A tryptophan, with its broad indole ring, sat on a β-strand of the target, a ubiquitin-like domain-containing protein from an unclassified Amoebophrya. The target sequence, possibly a single domain of that protein, was: MPPKEAKVHPAAVPPLVVFVINAKTGATVWAEISTKVLVARLKRVVELQTGIPPKDMMLVNKGEALIDDKLIGDSRIDPFSTIMMLDGRDIPENPGGDEEAAAEEKK

The starting binder was a nanobody of 124 residues: QVKLEESGGGLVQAGGSLRLSCAASERISSNSRMAWFRQAPGAEREFVAVISWGDGSTYYADSVKGRFTISRDNAKVTVYLQMNNLKREDTAVYFCAVFERVGGDDVTIGSSYWGQGTQVTVSS

This is the structural model for those sequences.
Amino acid sequence: MPPKEAKVHPAAVPPLVVFVINAKTGATVWAEISTKVLVARLKRVVELQTGIPPKDMMLVNKGEALIDDKLIGDSRIDPFSTIMMLDGRDIPENPGGDEEAAAEEKK
Amino acid sequence: QVKLEESGGGLVQAGGSLRLSCAASERISSNSRMAWFRQAPGAEREFVAVISWGDGSTYYADSVKGRFTISRDNAKVTVYLQMNNLKREDTAVYFCAVFERVGGDDVTIGSSYWGQGTQVTVSS
């Protein structure tokens, strides 16, 4: 019989821990997050470390973009998931969202 | 700027134990976290364990739960990783990191300082 988990910690429900990896630079930060907050809240805190405004930030977990208005606990994030962070300013713009960027350089 | 010095790596047979140490060159704040990551050849770096410097709370990757224990010595500004029942898949360079806590009560994030790494090799 394998050893039992005899040293179970008294606090049975830890916060969710994830790694946030900047897809462009490879830089990694970690986050310890309550499941009771929104994805938007995580983005604001990541901004403090990266300088990327939440409106330009895309967080991707296992190929699925996290949705700002969902709770962390409802976003199907496993503990210690690797979350890729993309700077939306490096991504093609949505039609009708911001036409200023369509007037780009010509050579 | 904090420098981190890892030690305790080496060659060990499967089923054996090692204890890694990581000493910070300067005091770190009670809001900081110290963590261990590892990277096997050809693989991405992966999280192993973390400890909150202030209250000592810990979290572990599922792959090491029950086998690895992270602990700290506040006076020496040192974090330890006790690795028991080592397996060949634990072979990697182990990196110590310090994350400075940023954010409010419901989200904590760390900016990072990294050590140079210490090799752990588990042979059969």
């Amino acid at each position: 019989m394998p050893p039992k988990e005899a040293k179970v910690h008294p606090a049975a429900v830890p916060p969710l821990v994830v790694f946030v990896i900047n897809a462009k630079t490879g830089a990694t930060v970690w986050a310890e997050i309550s499941t009771k907050v929104l994805v938007a809240r995580l983005k604001r805190v990541v901004e403090l470390q990266t300088g990327i405004p939440p409106k330009d930030m895309m967080l991707v977990n296992k190929g699925e973009a996290l949705i700002d208005d969902k709770l962390i606990g409802d976003s199907r994030i496993d503990p210690f998931s690797t979350i890729m962070m993309l700077d939306g300013r490096d991504i093609p713009e949505n039609p009708g969202g911001d036409e200023e960027a369509a007037a780009e350089e010509k050579k | 700027q904090v420098k981190l010095e890892e030690s305790g790596g080496g060659l060990v047979q499967a089923g054996g134990s090692l204890r890694l140490s990581c000493a910070a060159s300067e005091r770190i704040s009670s809001n900081s976290r110290m963590a261990w990551f590892r990277q096997a050849p050809g693989a991405e770096r992966e999280f192993v364990a973390v400890i909150s410097w202030g209250d000592g709370s810990t979290y572990y990757a599922d792959s090491v739960k029950g086998r690895f224990t992270i602990s700290r010595d506040n006076a020496k500004v040192t974090v330890y990783l006790q690795m028991n029942n080592l397996k060949r898949e634990d072979t990697a360079v182990y990196f110590c990191a310090v994350f400075e806590r940023v954010g409010g009560d419901d989200v904590t994030i760390g900016s990072s300082y990294w050590g140079q790494g210490t090799q752990v090799t588990v042979s059969s």

All structures and binding effects described here were computed, and only experiments could confirm them. Residues are numbered sequentially along each chain rather than by an antibody scheme. Each step mutated the running best, initially the starting nanobody.

Step 1, F99Y in CDR3, yielded a binder predicted to grip the target about as firmly as before. The mutation added a hydroxyl to the ring, but neither version could be placed reliably on the target.

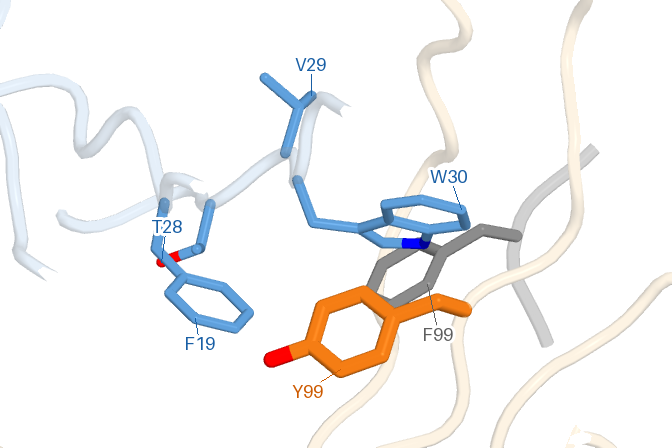
F99Y, with the old side chain gray, the new one orange, and target Phe19, Thr28, Val29 and Trp30 blue. Only one of the repeated predictions is pictured each time, with dashes for its possible hydrogen bonds; the text counts only contacts that most of the models share.

In step 2 the binder was changed by F99T, with essentially no effect on predicted binding. A small, branched side chain left the binding mode as uncertain as the ring had.

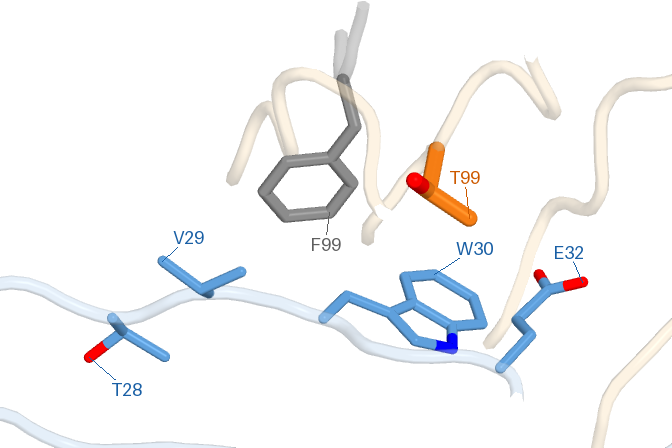
F99T with target Thr28, Val29, Trp30 and Glu32.

With G104D in step 3, the modelled complex seemed about as tightly bound. Adding a negative charge to CDR3 did not settle where the nanobody sat.

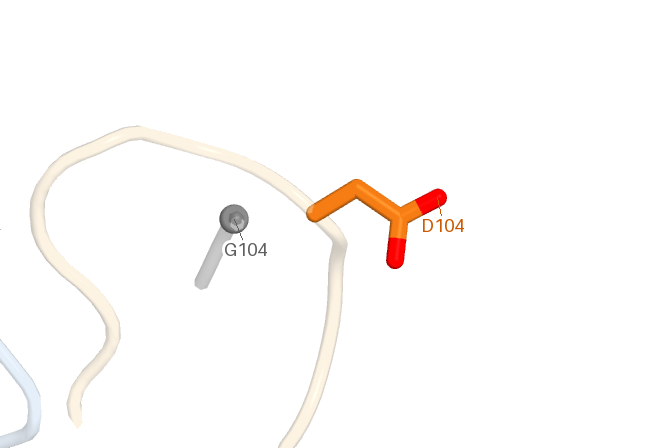
G104D, with the old binder overlaid on the new pose and no target residue near enough to draw.

With S112F in step 4, the binder was expected to bind much as before. The new CDR3 ring lay against target Phe19 and Trp30, but this aromatic contact brought no evident benefit.

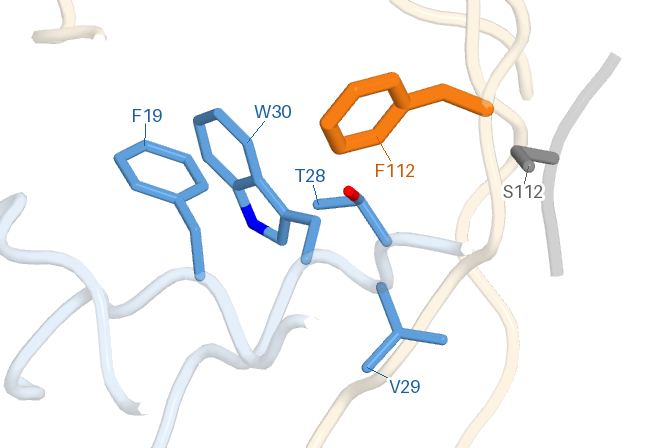
S112F with target Phe19, Thr28, Val29 and Trp30.

Following F99A in step 5, the target was predicted to be bound about as well as by the running best. The alanine's methyl group touched target Trp30, again without advantage.

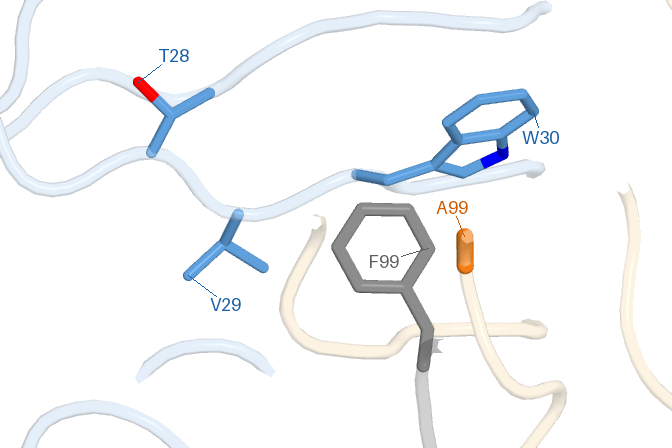
F99A with target Thr28, Val29 and Trp30.

With Y59V in place at step 6, computed binding stayed about the same. The CDR2 valine met Phe80 in a target loop. None of the mutations so far was kept.

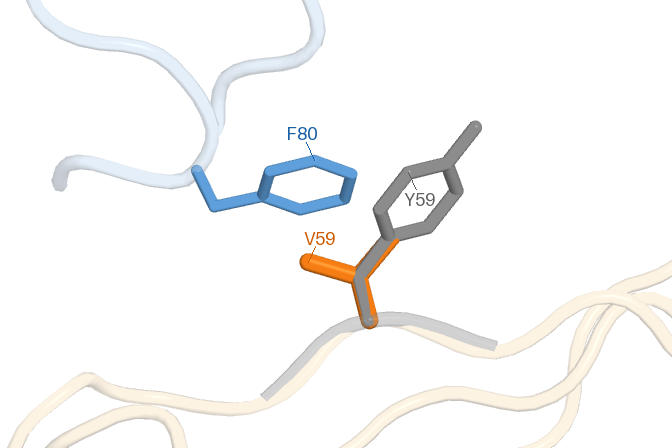
Y59V near target Phe80, with the old binder overlaid on the new pose.

Step 7, combining D55G, I109L and G110Y, yielded a binder predicted to grip far more firmly, and it became the running best. The nanobody now had a defined position. In CDR3, Leu109 nestled against target Ala31 and the helix residues Val45, Val46 and Gln49, a largely nonpolar patch suited to leucine. Binder Tyr110 formed a backbone hydrogen bond with target Trp30, lay against Trp30 and Glu32, and also hydrogen-bonded to Glu32. Gly55 in CDR2 made no lasting contact. The contacts pointed toward CDR3, but no single mutation could take the credit.

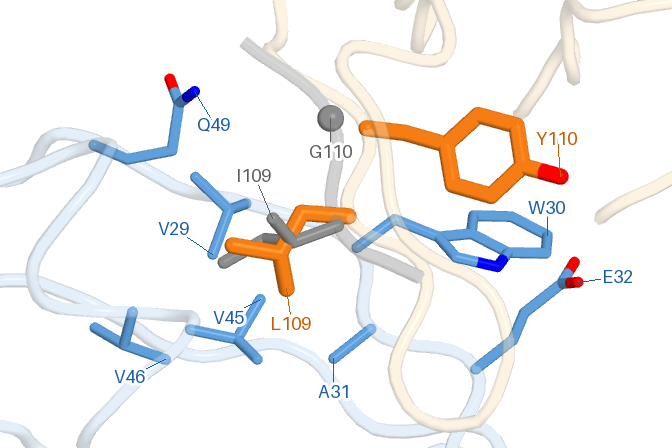
I109L and G110Y with target Trp30, Ala31, Glu32, Val45, Val46 and Gln49.

In step 8 the binder was changed by Y59D, Y110E and S112W, and predicted binding was severely impaired. Binder Tyr59 had touched target Phe80, Tyr110 had lain along the target strand, and Ser112 had hydrogen-bonded to the backbone of target Thr28. Now no reliable placement remained, and the set was dropped. Putting acids where rings had met aromatic surfaces probably hurt, though the bulky tryptophan could also have contributed.

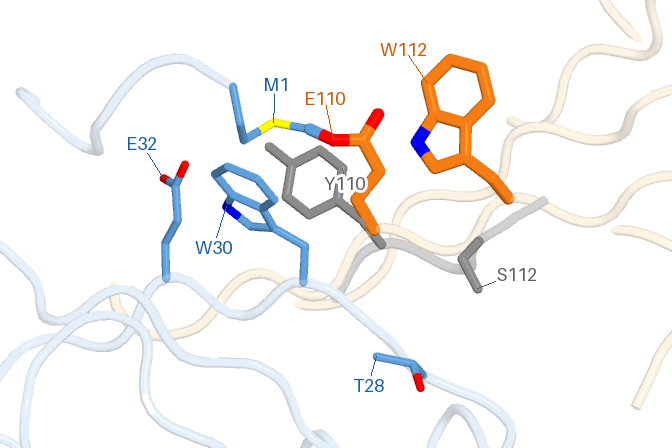
Y110E and S112W with target Met1, Thr28, Trp30 and Glu32.

With S52Y in step 9, the modelled complex seemed far more tightly bound. The CDR2 serine had made no persistent contact, whereas tyrosine reached target Trp30. Binder Tyr110 lost its hydrogen bond to target Glu32, so the added ring contact apparently outweighed that polar link. The mutation was carried forward.

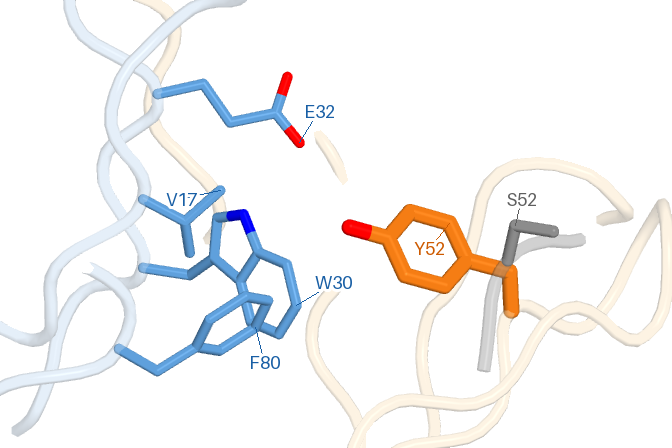
S52Y with target Val17, Trp30, Glu32 and Phe80.

With L109P in step 10, the binder was expected to bind far less avidly. Leucine had touched target Val29, Ala31, Val45 and Gln49, while proline kept only Val45. Binder Tyr52, Phe99 and Val102 lost their respective contacts with target Trp30, Phe19 and Gln49, although Tyr110 regained its bond to target Glu32. Proline's short reach and constrained backbone probably disturbed the wider fit, and leucine stayed.

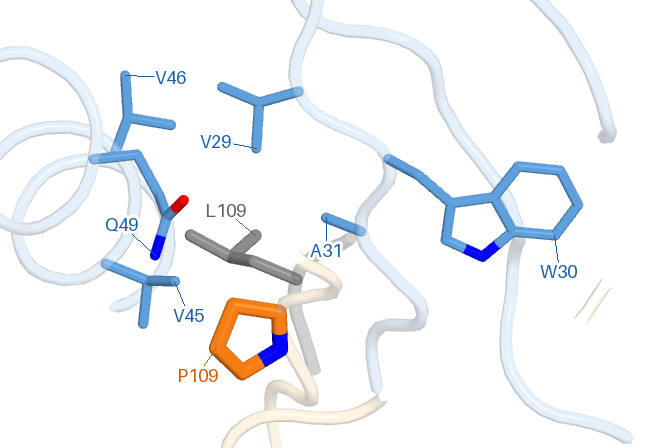
L109P with target Val29, Ala31, Val45 and Gln49.

Following D106G in step 11, the target was predicted to be bound far worse than by the running best. This CDR3 aspartate had made a backbone hydrogen bond with target Ser34, rested on Val37 and formed a salt bridge with Arg41. Glycine only grazed that region, and a new bond from the backbone of binder Asp105 to target Arg41 did not compensate. Lost charge and added flexibility were both likely costs, and the aspartate remained.

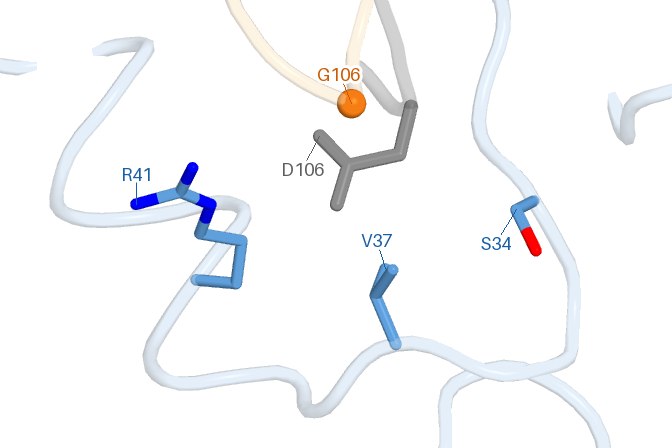
D106G with target Ser34, Val37 and Arg41.

With V102S in place at step 12, computed binding was far weaker. The CDR3 valine had leaned on target Gln49, which serine scarcely reached. Nonpolar bulk seemed useful there, though this local change hardly explained so large a loss. The mutation was discarded.

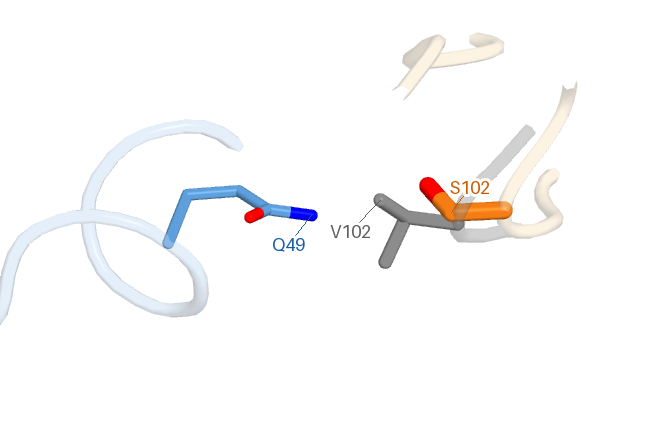
V102S with target Gln49.

Step 13, Y110R, yielded a binder predicted to grip less firmly. Arginine preserved the backbone bond and packing with target Trp30 but no longer lay against Glu32. Binder Arg33 and Asp105 also lost their salt bridges to target Glu32 and Arg41, respectively, and binder Val107 left target Leu42. A flat ring appeared to support this arrangement better than a flexible cation, and tyrosine was retained.

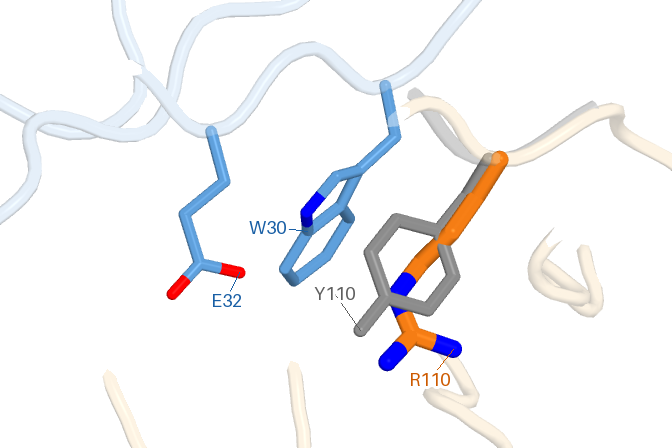
Y110R with target Trp30 and Glu32.

In step 14 the binder was changed by Y52W, L109R and Y110I, and predicted binding fell sharply. Binder Trp52 touched target Trp30 and Phe80, and Ile110 touched Trp30 without the backbone bond. Arg109 abandoned leucine's patch for target Leu48. The nanobody shifted, gaining a salt bridge from its Arg101 to target Glu32 but losing links to target Gln49, Arg41 and Ser34. A charge probably suited the nonpolar patch poorly, although its effect was not isolated. The set was rejected.

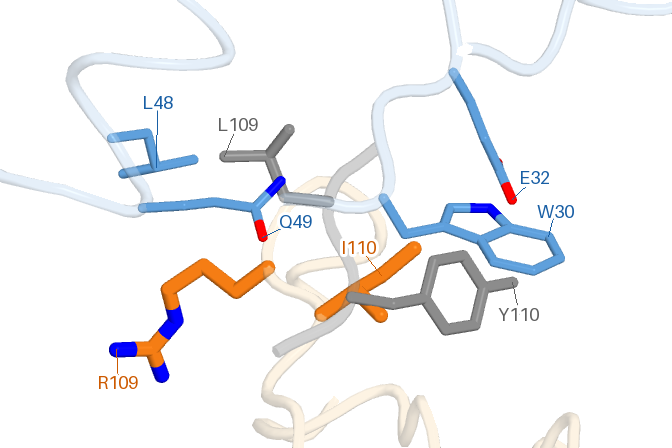
L109R and Y110I with target Trp30, Glu32, Leu48 and Gln49, the old binder overlaid on the new pose.

With F99R, V102I and L109R in step 15, the modelled complex seemed far more loosely bound. Binder Phe99 had rested on target Phe19 and Trp30. Arg99 instead engaged Trp30 and formed a salt bridge with target Glu32, while Ile102 and Arg109 found no stable partners. The nanobody moved again, bringing its Ala35 and Ala97 onto target Trp30 while its Tyr52, Asp105 and Asp106 lost contacts. The new interactions apparently could not replace the old, and the running best stood.

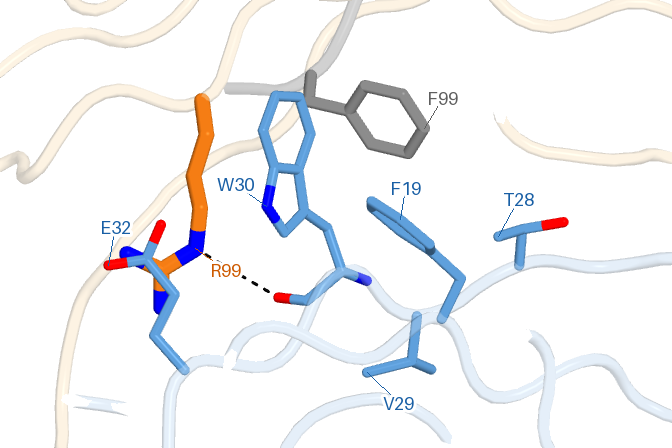
F99R with target Phe19, Trp30 and Glu32.

With V102I alone in step 16, the binder was expected to bind more avidly, and it became the running best. Isoleucine leaned on target Gln49 as valine had, its extra carbon perhaps filling the space better. The order of serine, valine and isoleucine fitted that reading. The combination in step 15 had thus concealed a mutation that helped on its own.

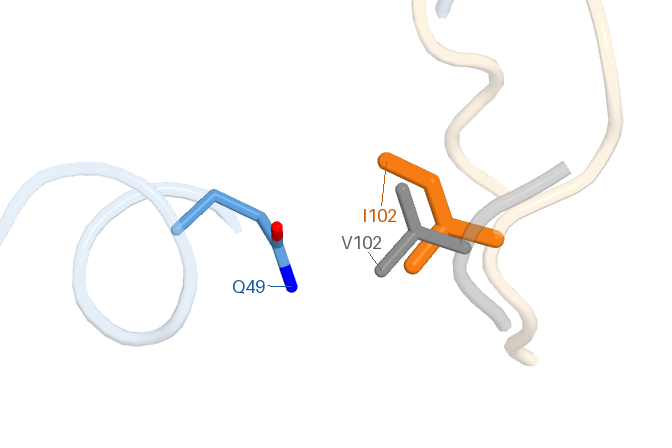
V102I with target Gln49.

Following F99L, L109I and Y110R in step 17, the target was predicted to be bound far worse. Binder Leu99 kept target Trp30 but lost Phe19, Ile109 covered leucine's patch plus target Val29, and Arg110 formed a salt bridge with target Glu32. Binder Tyr52 came off Trp30, and Val107 traded target Leu42 for Ile33. Removing both rings may have cost more than the charge pair returned, but the effects could not be separated. Nothing was kept.

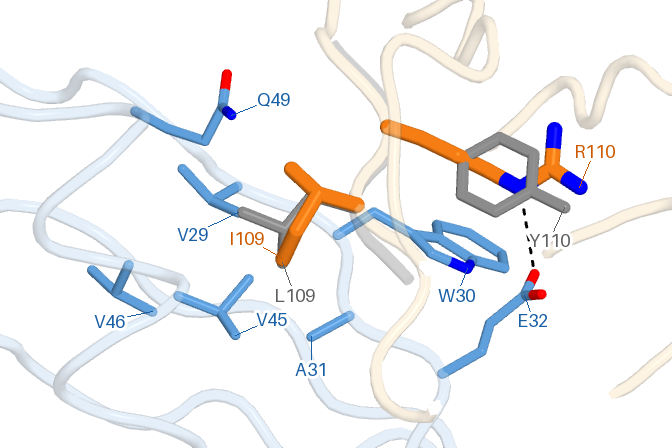
L109I and Y110R with target Val29, Trp30, Ala31, Glu32, Val45 and Gln49.

With Y52K, F99P and Y110T in place at step 18, computed binding was far weaker. Each mutation removed a ring that had touched target Trp30, and the nanobody could no longer be placed reliably. This suggested that the rings mattered collectively, and they were retained.

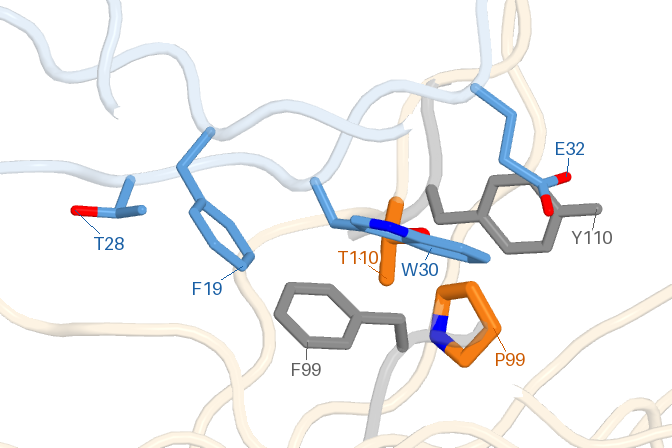
Y110T and F99P with target Phe19, Thr28, Trp30 and Glu32.

Step 19, S112G, yielded a binder predicted to grip about as firmly as the running best. Glycine gave up serine's hydrogen bond and merely brushed target Thr28. Binder Phe99 lost target Phe19, while binder Val107 gained target Ile33. The hydrogen bond seemed dispensable, but the mutation was not adopted.

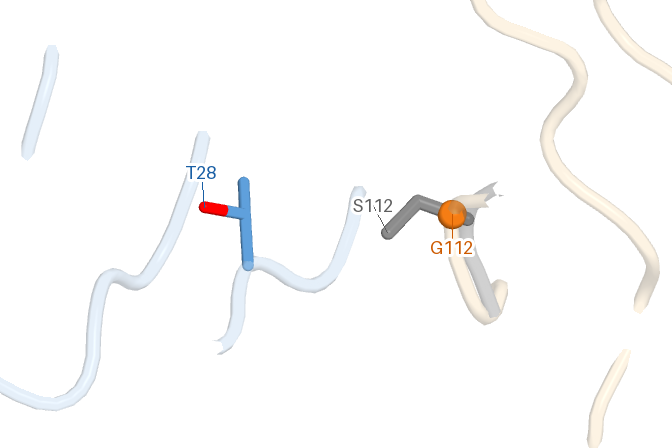
S112G with target Thr28.

The best design overall came from step 16. It carried S52Y, D55G, V102I, I109L and G110Y, and was predicted to bind far better than the start, through a confidently modelled interface: QVKLEESGGGLVQAGGSLRLSCAASERISSNSRMAWFRQAPGAEREFVAVIYWGGGSTYYADSVKGRFTISRDNAKVTVYLQMNNLKREDTAVYFCAVFERIGGDDVTLYSSYWGQGTQVTVSS

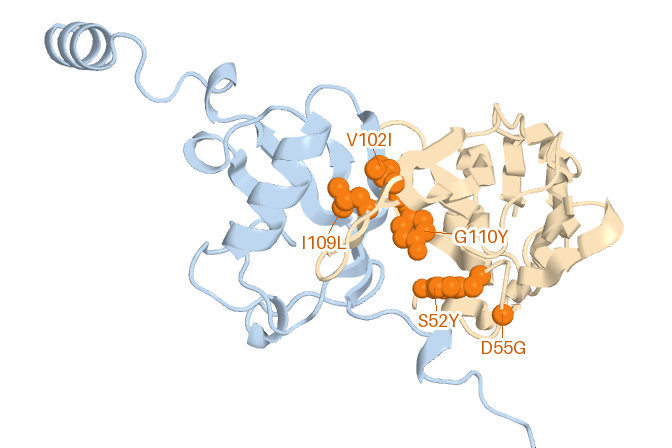
The final complex, with the target pale blue, the binder pale orange and the side chains that differ from the start as orange spheres.

Against this target, the predictions favored aromatic side chains at binder positions 52 and 110, and probably 99, gathered around target Trp30. They favored a CDR3 running alongside the target strand, with binder Asp106, Thr108 and Tyr110 making backbone hydrogen bonds to target Ser34, Glu32 and Trp30, respectively. Facing the target helix, they preferred leucine at 109, isoleucine at 102 and aspartate at 106, the last paired with target Arg41. Binder Phe37, Phe47, Val50 and Tyr59 together covered target Phe19 and Phe80, and binder Arg33 paired with target Glu32, though none was tested alone in this interface.

The predictions argued against proline at 109, glycine at 106, serine at 102 and arginine at 110. On the weaker evidence of combined mutations, they also argued against placing a charge at 109 or stripping away the rings around target Trp30, even in exchange for a new salt bridge.